Our target was a polymerase beta nucleotidyltransferase domain-containing protein from the unclassified Parcubacteria group.

Its sequence, possibly a single domain, was: MLNLNKVKPKIEEMAKKYNLNFMVVFGSRISGLVHKKSDVDLAYSAKRPLDYQKEYELICELRRVLNLEPKVEIELVNLDNAPPLLSKEVAFKGKLLAEITPRSFVYFQLYAFKLFVEAKPLFALRDKFIAQNL

We began with this nanobody: QVQLVESGGGLVQAGASLRLSCAASGSISDGTGLVYGWYRQAPGKQRELVAAIASGNGFINYADSVKGRFTISRDRAKNMVYLQMNSLKPEDTAVYYCNFDDLAVESFGDSWGQGTQVTVSS

Computed backbone of the complex, before any changes:
Amino acid sequence: MLNLNKVKPKIEEMAKKYNLNFMVVFGSRISGLVHKKSDVDLAYSAKRPLDYQKEYELICELRRVLNLEPKVEIELVNLDNAPPLLSKEVAFKGKLLAEITPRSFVYFQLYAFKLFVEAKPLFALRDKFIAQNL
Amino acid sequence: QVQLVESGGGLVQAGASLRLSCAASGSISDGTGLVYGWYRQAPGKQRELVAAIASGNGFINYADSVKGRFTISRDRAKNMVYLQMNSLKPEDTAVYYCNFDDLAVESFGDSWGQGTQVTVSS
Repeated sequence: MLNLNKVKPKIEEMAKKYNLNFMVVFGSRISGLVHKKSDVDLAYSAKRPLDYQKEYELICELRRVLNLEPKVEIELVNLDNAPPLLSKEVAFKGKLLAEITPRSFVYFQLYAFKLFVEAKPLFALRDKFIAQNL
Repeated sequence: QVQLVESGGGLVQAGASLRLSCAASGSISDGTGLVYGWYRQAPGKQRELVAAIASGNGFINYADSVKGRFTISRDRAKNMVYLQMNSLKPEDTAVYYCNFDDLAVESFGDSWGQGTQVTVSS
């Protein structure tokens, strides 16, 4: 299992090659917990949208750099238009692997904060409706 | 296990000011992901964000309708969150609720207080 410090330089090279703003790892695998299916979740922001071929190539390179076991699935999430709860998880529970565009991650964190607090009444309303509690 | 109590509401005329207070009781970690918010709900409408403040990074967000008139602030020592409301308008009439959350935790908090009524007459 690779040390994150060893893989960061290679992740930065890939982020530059694919014109990313930043890349983040999130989910339980990074915390060292082995309670669930072994999935690796990565998220990125890009300066220009990646087409399907480029995204596939990026996934393949990430699989090699991270030395993932054959059964481990890697998921790569484009943060463009990500839902509020996913954006919150990436922004505040993830670990930054590479940041190419200066301050792009903190601007994403601000966006995720705004998105969450603005959307929160909809989640609370749904929960109160289910619980029939106003 | 936090309980929130809002106070400071009332009936005022347009142009007036009010300061709402939110007292938090119970165990509150002073983590970097804590977010405090003021929300409001007018009759027949959905609850909406008014203002929110994050403790760790200083992020603040205001609804466009209150920007420049309302100020959210926090007193960490007293576990208090305030909403200073200036230049009140009739459309600010609503029940105001405070709420908190932790951005680093998966939570759909249903920890809303009873709220405090603000009524602004013409």

The site was helical, with the target's F92, F113, F116 and V117 offering hydrophobic surface among charged residues such as K88, K93, E118 and K120. Numbering runs sequentially along each chain, with no antibody scheme, and mutations always refer to the binder. All structures and binding effects here were predicted by computer, not measured in a laboratory.

## Variant 1

We first evaluated F59M/E106D/G109S, which was predicted to bind about as strongly as the starting design. In CDR2, methionine kept F59's packing against the target's Q109, L110 and F113, but missed V106. In CDR3, D106 no longer sat near the like-charged target E89, and S109 made no lasting contact. Gains and losses may have cancelled, and we kept the original.

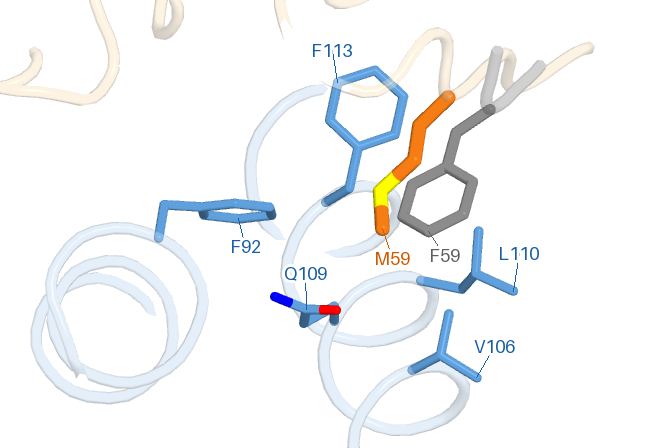
F59M near target F92, V106, Q109, L110 and F113, with the old side chain gray, the new one orange and target residues blue. In every panel, a dashed line is a polar contact in that particular model; the description keeps to bonds found in a majority of the models.

## Variant 2

When introduced into the starting design, A54L/E106D improved predicted binding. In CDR2, A54 had packed on the target's F113, whereas the longer leucine reached F92 as well, plausibly burying more hydrophobic surface. D106 traded the repulsive neighbor E89 for a salt bridge to target K93. Either mutation could have helped, and we carried both forward, despite lost contacts from the binder's F100 and W112.

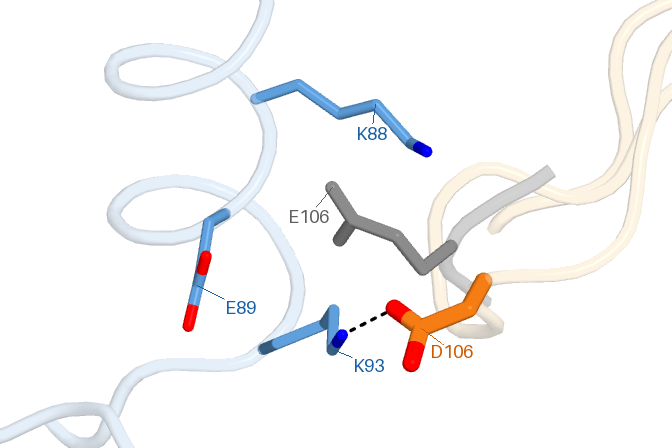
E106D with target K88, E89 and K93.

## Variant 3

With A52G/N61S, predicted affinity fell below the best design so far. Both mutations shortened CDR2 side chains. A52 had packed on the target's F113 and V117, but glycine only grazed F113. Serine kept N61's contact with F113 while losing K114, V117 and the hydrogen bond to E118. Both were probably too small to fill the space.

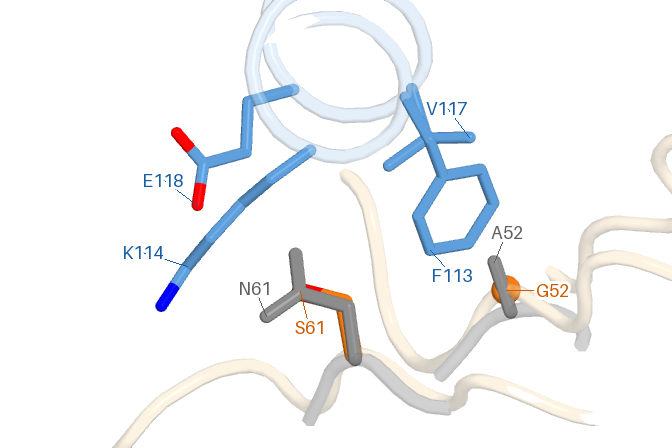
N61S and A52G with target F113, K114, V117 and E118.

## Variant 4

Next came N99W/L103D, in CDR3, and modelled binding deteriorated. Tryptophan packed on the target's F116 and K120 but gave up N99's hydrogen bond to K120. L103 had lain against target K88, F92 and F116, whereas aspartate paired with K93. The binder's D106 lost that lysine, and its D101 switched from K120 to K88. The new salt bridges apparently did not repay these losses.

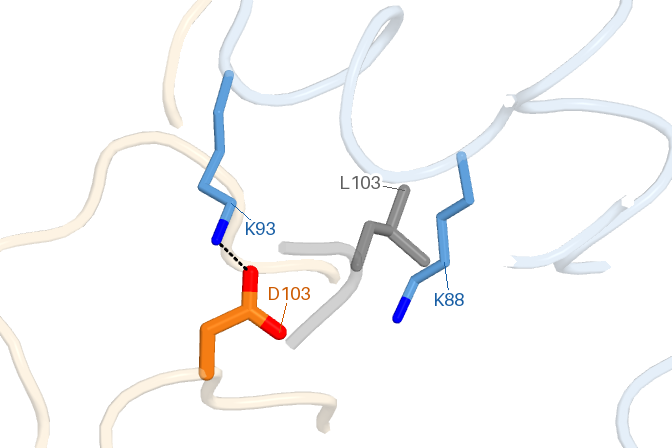
L103D with target K88 and K93, the old binder overlaid on the new pose.

## Variant 5

Introduced into CDR2, I60L/N61I gave a lower predicted affinity. Position 60 just brushed the target's F113 either way. I61 still packed on target F113 and K114, but lost V117 and, lacking a polar group, could not hydrogen-bond to E118. This echoed the serine variant.

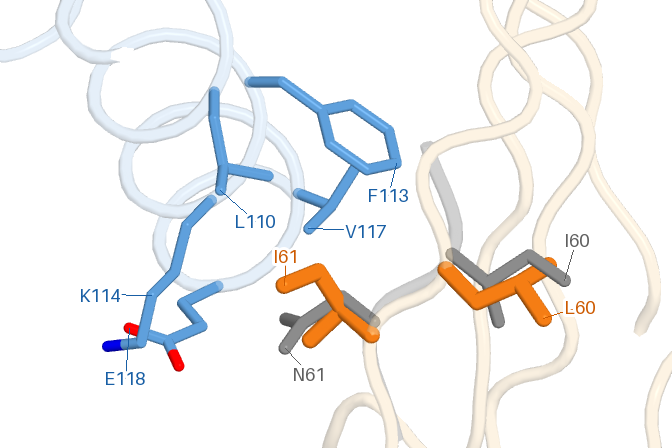
N61I and I60L with target L110, F113, K114, V117 and E118.

## Variant 6

We then evaluated G33Y/G58S, which was expected to bind more strongly than the best design so far. In CDR1, G33 had made no lasting contact. Tyrosine laid its ring against the target's F92 and hydrogen-bonded to Q109, suiting a patch both aromatic and polar. The binder's N57 also gained a hydrogen bond to Q109. Position 58 stayed off the target, making tyrosine the likelier contributor, and we kept both mutations.

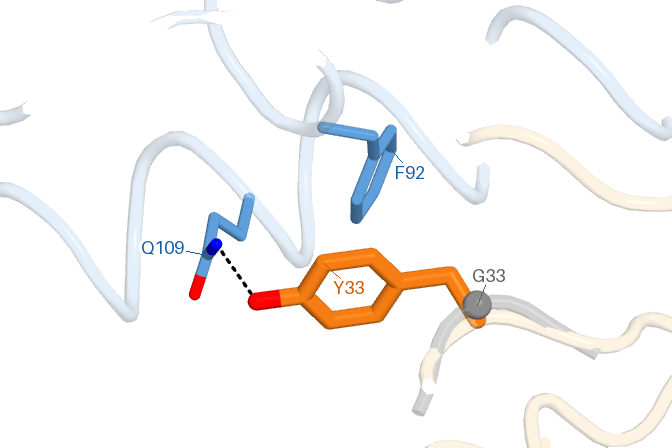
G33Y with target F92 and Q109.

## Variant 7

Adding G56L/N57L/D101Q strengthened predicted binding. In CDR2, position 56 remained out of contact, while L57 packed on the target's Q109 in place of N57's hydrogen bond. In CDR3, glutamine preserved D101's packing on target F116 and replaced its salt bridge to K120 with a hydrogen bond. The binder's D110 now paired with K120, so the lysine still had a countercharge. We could not separate these effects, and carried all three mutations forward.

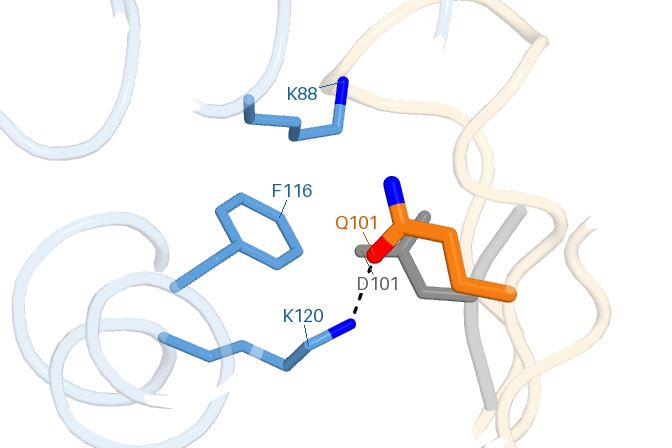
D101Q with target K88, F116 and K120.

## Variant 8

For F59L/L103S, predicted affinity dropped far below the best design so far. L59 lost the target's V106. S103 kept target F92 and made a backbone hydrogen bond to K88, but no longer covered F116. Elsewhere, the binder's Y33 and N61 lost their hydrogen bonds, and L57 left target Q109. Shrinking two hydrophobic side chains together may have unsettled the wider interface.

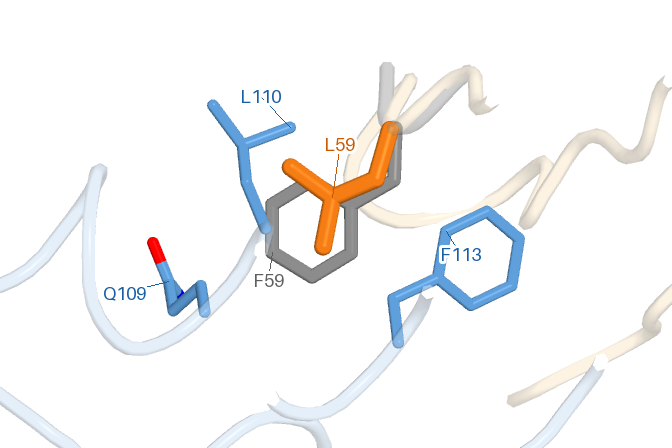
F59L with target Q109, L110 and F113, the old binder overlaid on the new pose.

## Variant 9

With V105A/F108Y, modelled binding held roughly steady. These CDR3 residues had only skimmed the target, V105 at K93 and F108 at R126. A105 made a backbone hydrogen bond to K93, and Y108 found no stable partner. Both positions seemed peripheral, and we adopted neither mutation.

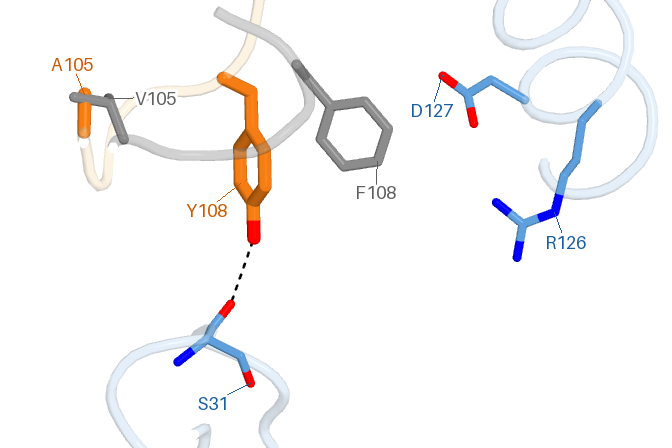
F108Y and V105A with target S31, R126 and D127.

## Variant 10

S107G/F108Y gave a predicted affinity that was essentially conserved. S107 had grazed the target's K88, and glycine hydrogen-bonded to it through the backbone. This time Y108 packed on target F123. The added contacts brought no clear gain, so the best design stayed unchanged.

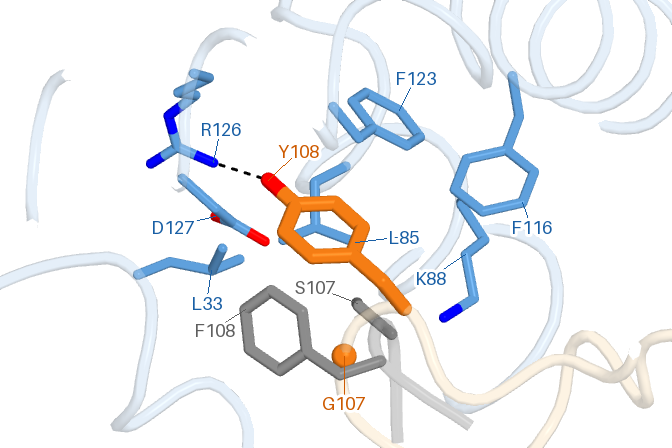
F108Y and S107G with target L33, L85, K88, F116, F123, R126 and D127.

## Variant 11

We evaluated G31S/V105A/F108Y, and it was predicted to bind about as well as the best design so far. Position 31, in CDR1, had no lasting contact as glycine or serine. A105 again made its backbone bond to target K93, and Y108 stayed unengaged. We kept none of them.

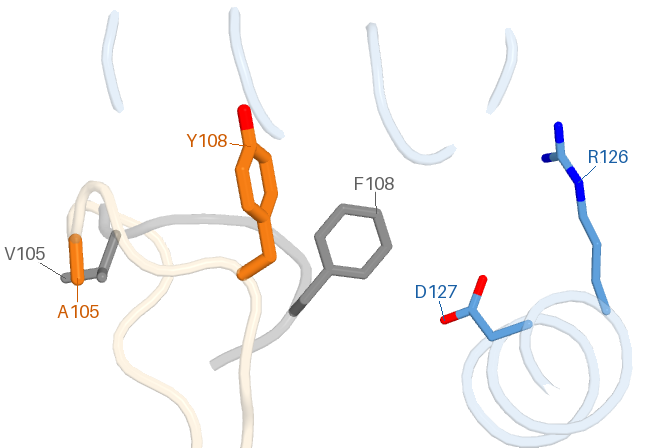
F108Y and V105A with target R126 and D127.

## Variant 12

When introduced, S55T/V105A/F108Y had no clear effect on computed binding, and we set it aside. Neither serine nor threonine at CDR2 position 55 engaged the target, so the extra methyl presumably had nothing to pack against. A105 and Y108 behaved as in the previous variant.

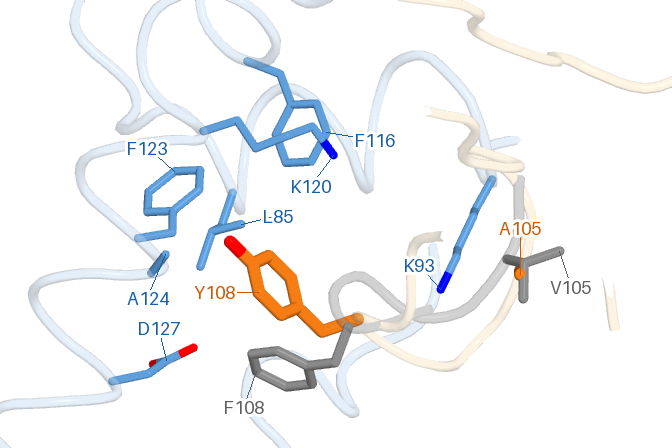
F108Y and V105A with target L85, K93, F116, K120, F123, A124 and D127.

## Variant 13

With F59L/F108M, predicted affinity was diminished. Leucine held the target's L110 and F113 but lost V106 and Q109, while M108 gave up only a glancing touch on target R126. That pointed toward position 59, where branched leucine may fit less well than the flat ring.

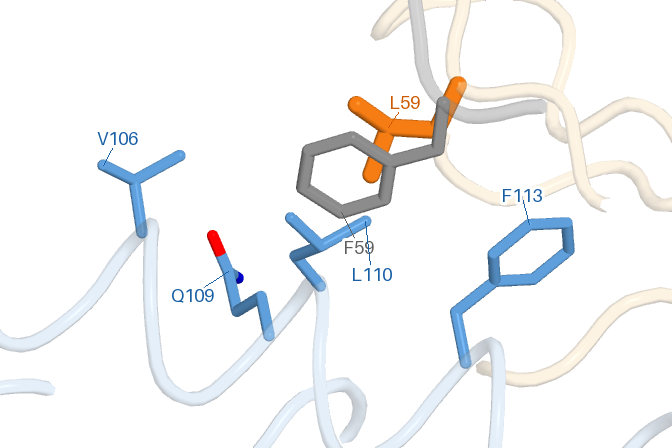
F59L with target V106, Q109, L110 and F113.

## Variant 14

For I60T/V105A, expected binding stayed about level. T60 skimmed the target's K114 as well as F113, A105 repeated its backbone bond to target K93, and the binder's N61 regained packing on target V117. Position 60 seemed to tolerate a polar residue, but we kept the best design so far.

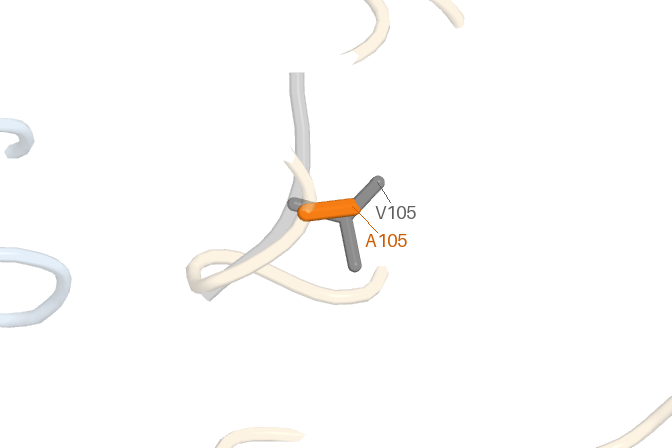
V105A, with no target residue close enough to draw.

## Variant 15

Introduced together, F59L/L103Q/F108L compromised predicted affinity. L59 again missed the target's V106, and L108 made no lasting contact. Q103 kept packing on target F92 and F116, and hydrogen-bonded to K88 and, through the backbone, K93. Yet despite new packing elsewhere, the binder's Y33 and L57 lost their hold on target Q109, and N61 its bond to E118. The same losses had accompanied F59L/L103S, suggesting a similar disturbance.

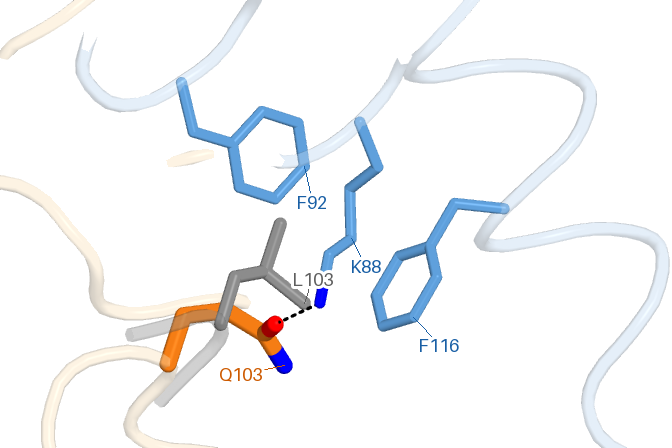
L103Q with target K88, F92 and F116, the old binder overlaid on the new pose.

## What the target favored

The best design overall was variant 7, carrying G33Y/A54L/G56L/N57L/G58S/D101Q/E106D. It was predicted to bind far better than the start, with a confidently modelled interface.

Its sequence was: QVQLVESGGGLVQAGASLRLSCAASGSISDGTYLVYGWYRQAPGKQRELVAAILSLLSFINYADSVKGRFTISRDRAKNMVYLQMNSLKPEDTAVYYCNFQDLAVDSFGDSWGQGTQVTVSS

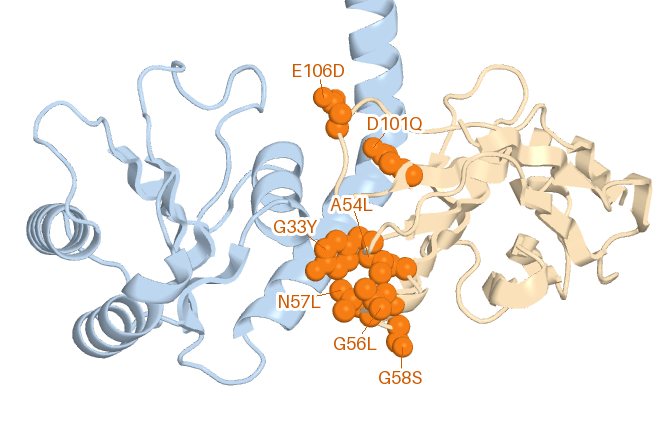
The final complex, with the target pale blue, the binder pale orange and side chains that differ from the start as orange spheres.

The predictions favored hydrophobic cover for the target's aromatic residues: the binder's V35, A52, L54 and F59 on F113, its Y33, L54 and L103 on F92, and its L103 on F116. They also favored well-placed polar partners: Y33 for target Q109, N61 for target E118, and N99, Q101 and D110 for target K120. Framework Y39 and L49 supported the target's V117 region throughout.

Because mutations came in groups, individual assignments remained inferences. Still, the predictions argued against leucine at binder position 59, polar residues at 103, glycine at 52, tryptophan at 99, and replacing N61 with serine or isoleucine. Changes at peripheral positions 105, 107 and 108 offered no clear gain. What the models favored was fuller packing around the target's F92 and F113, with the surrounding hydrogen bonds preserved.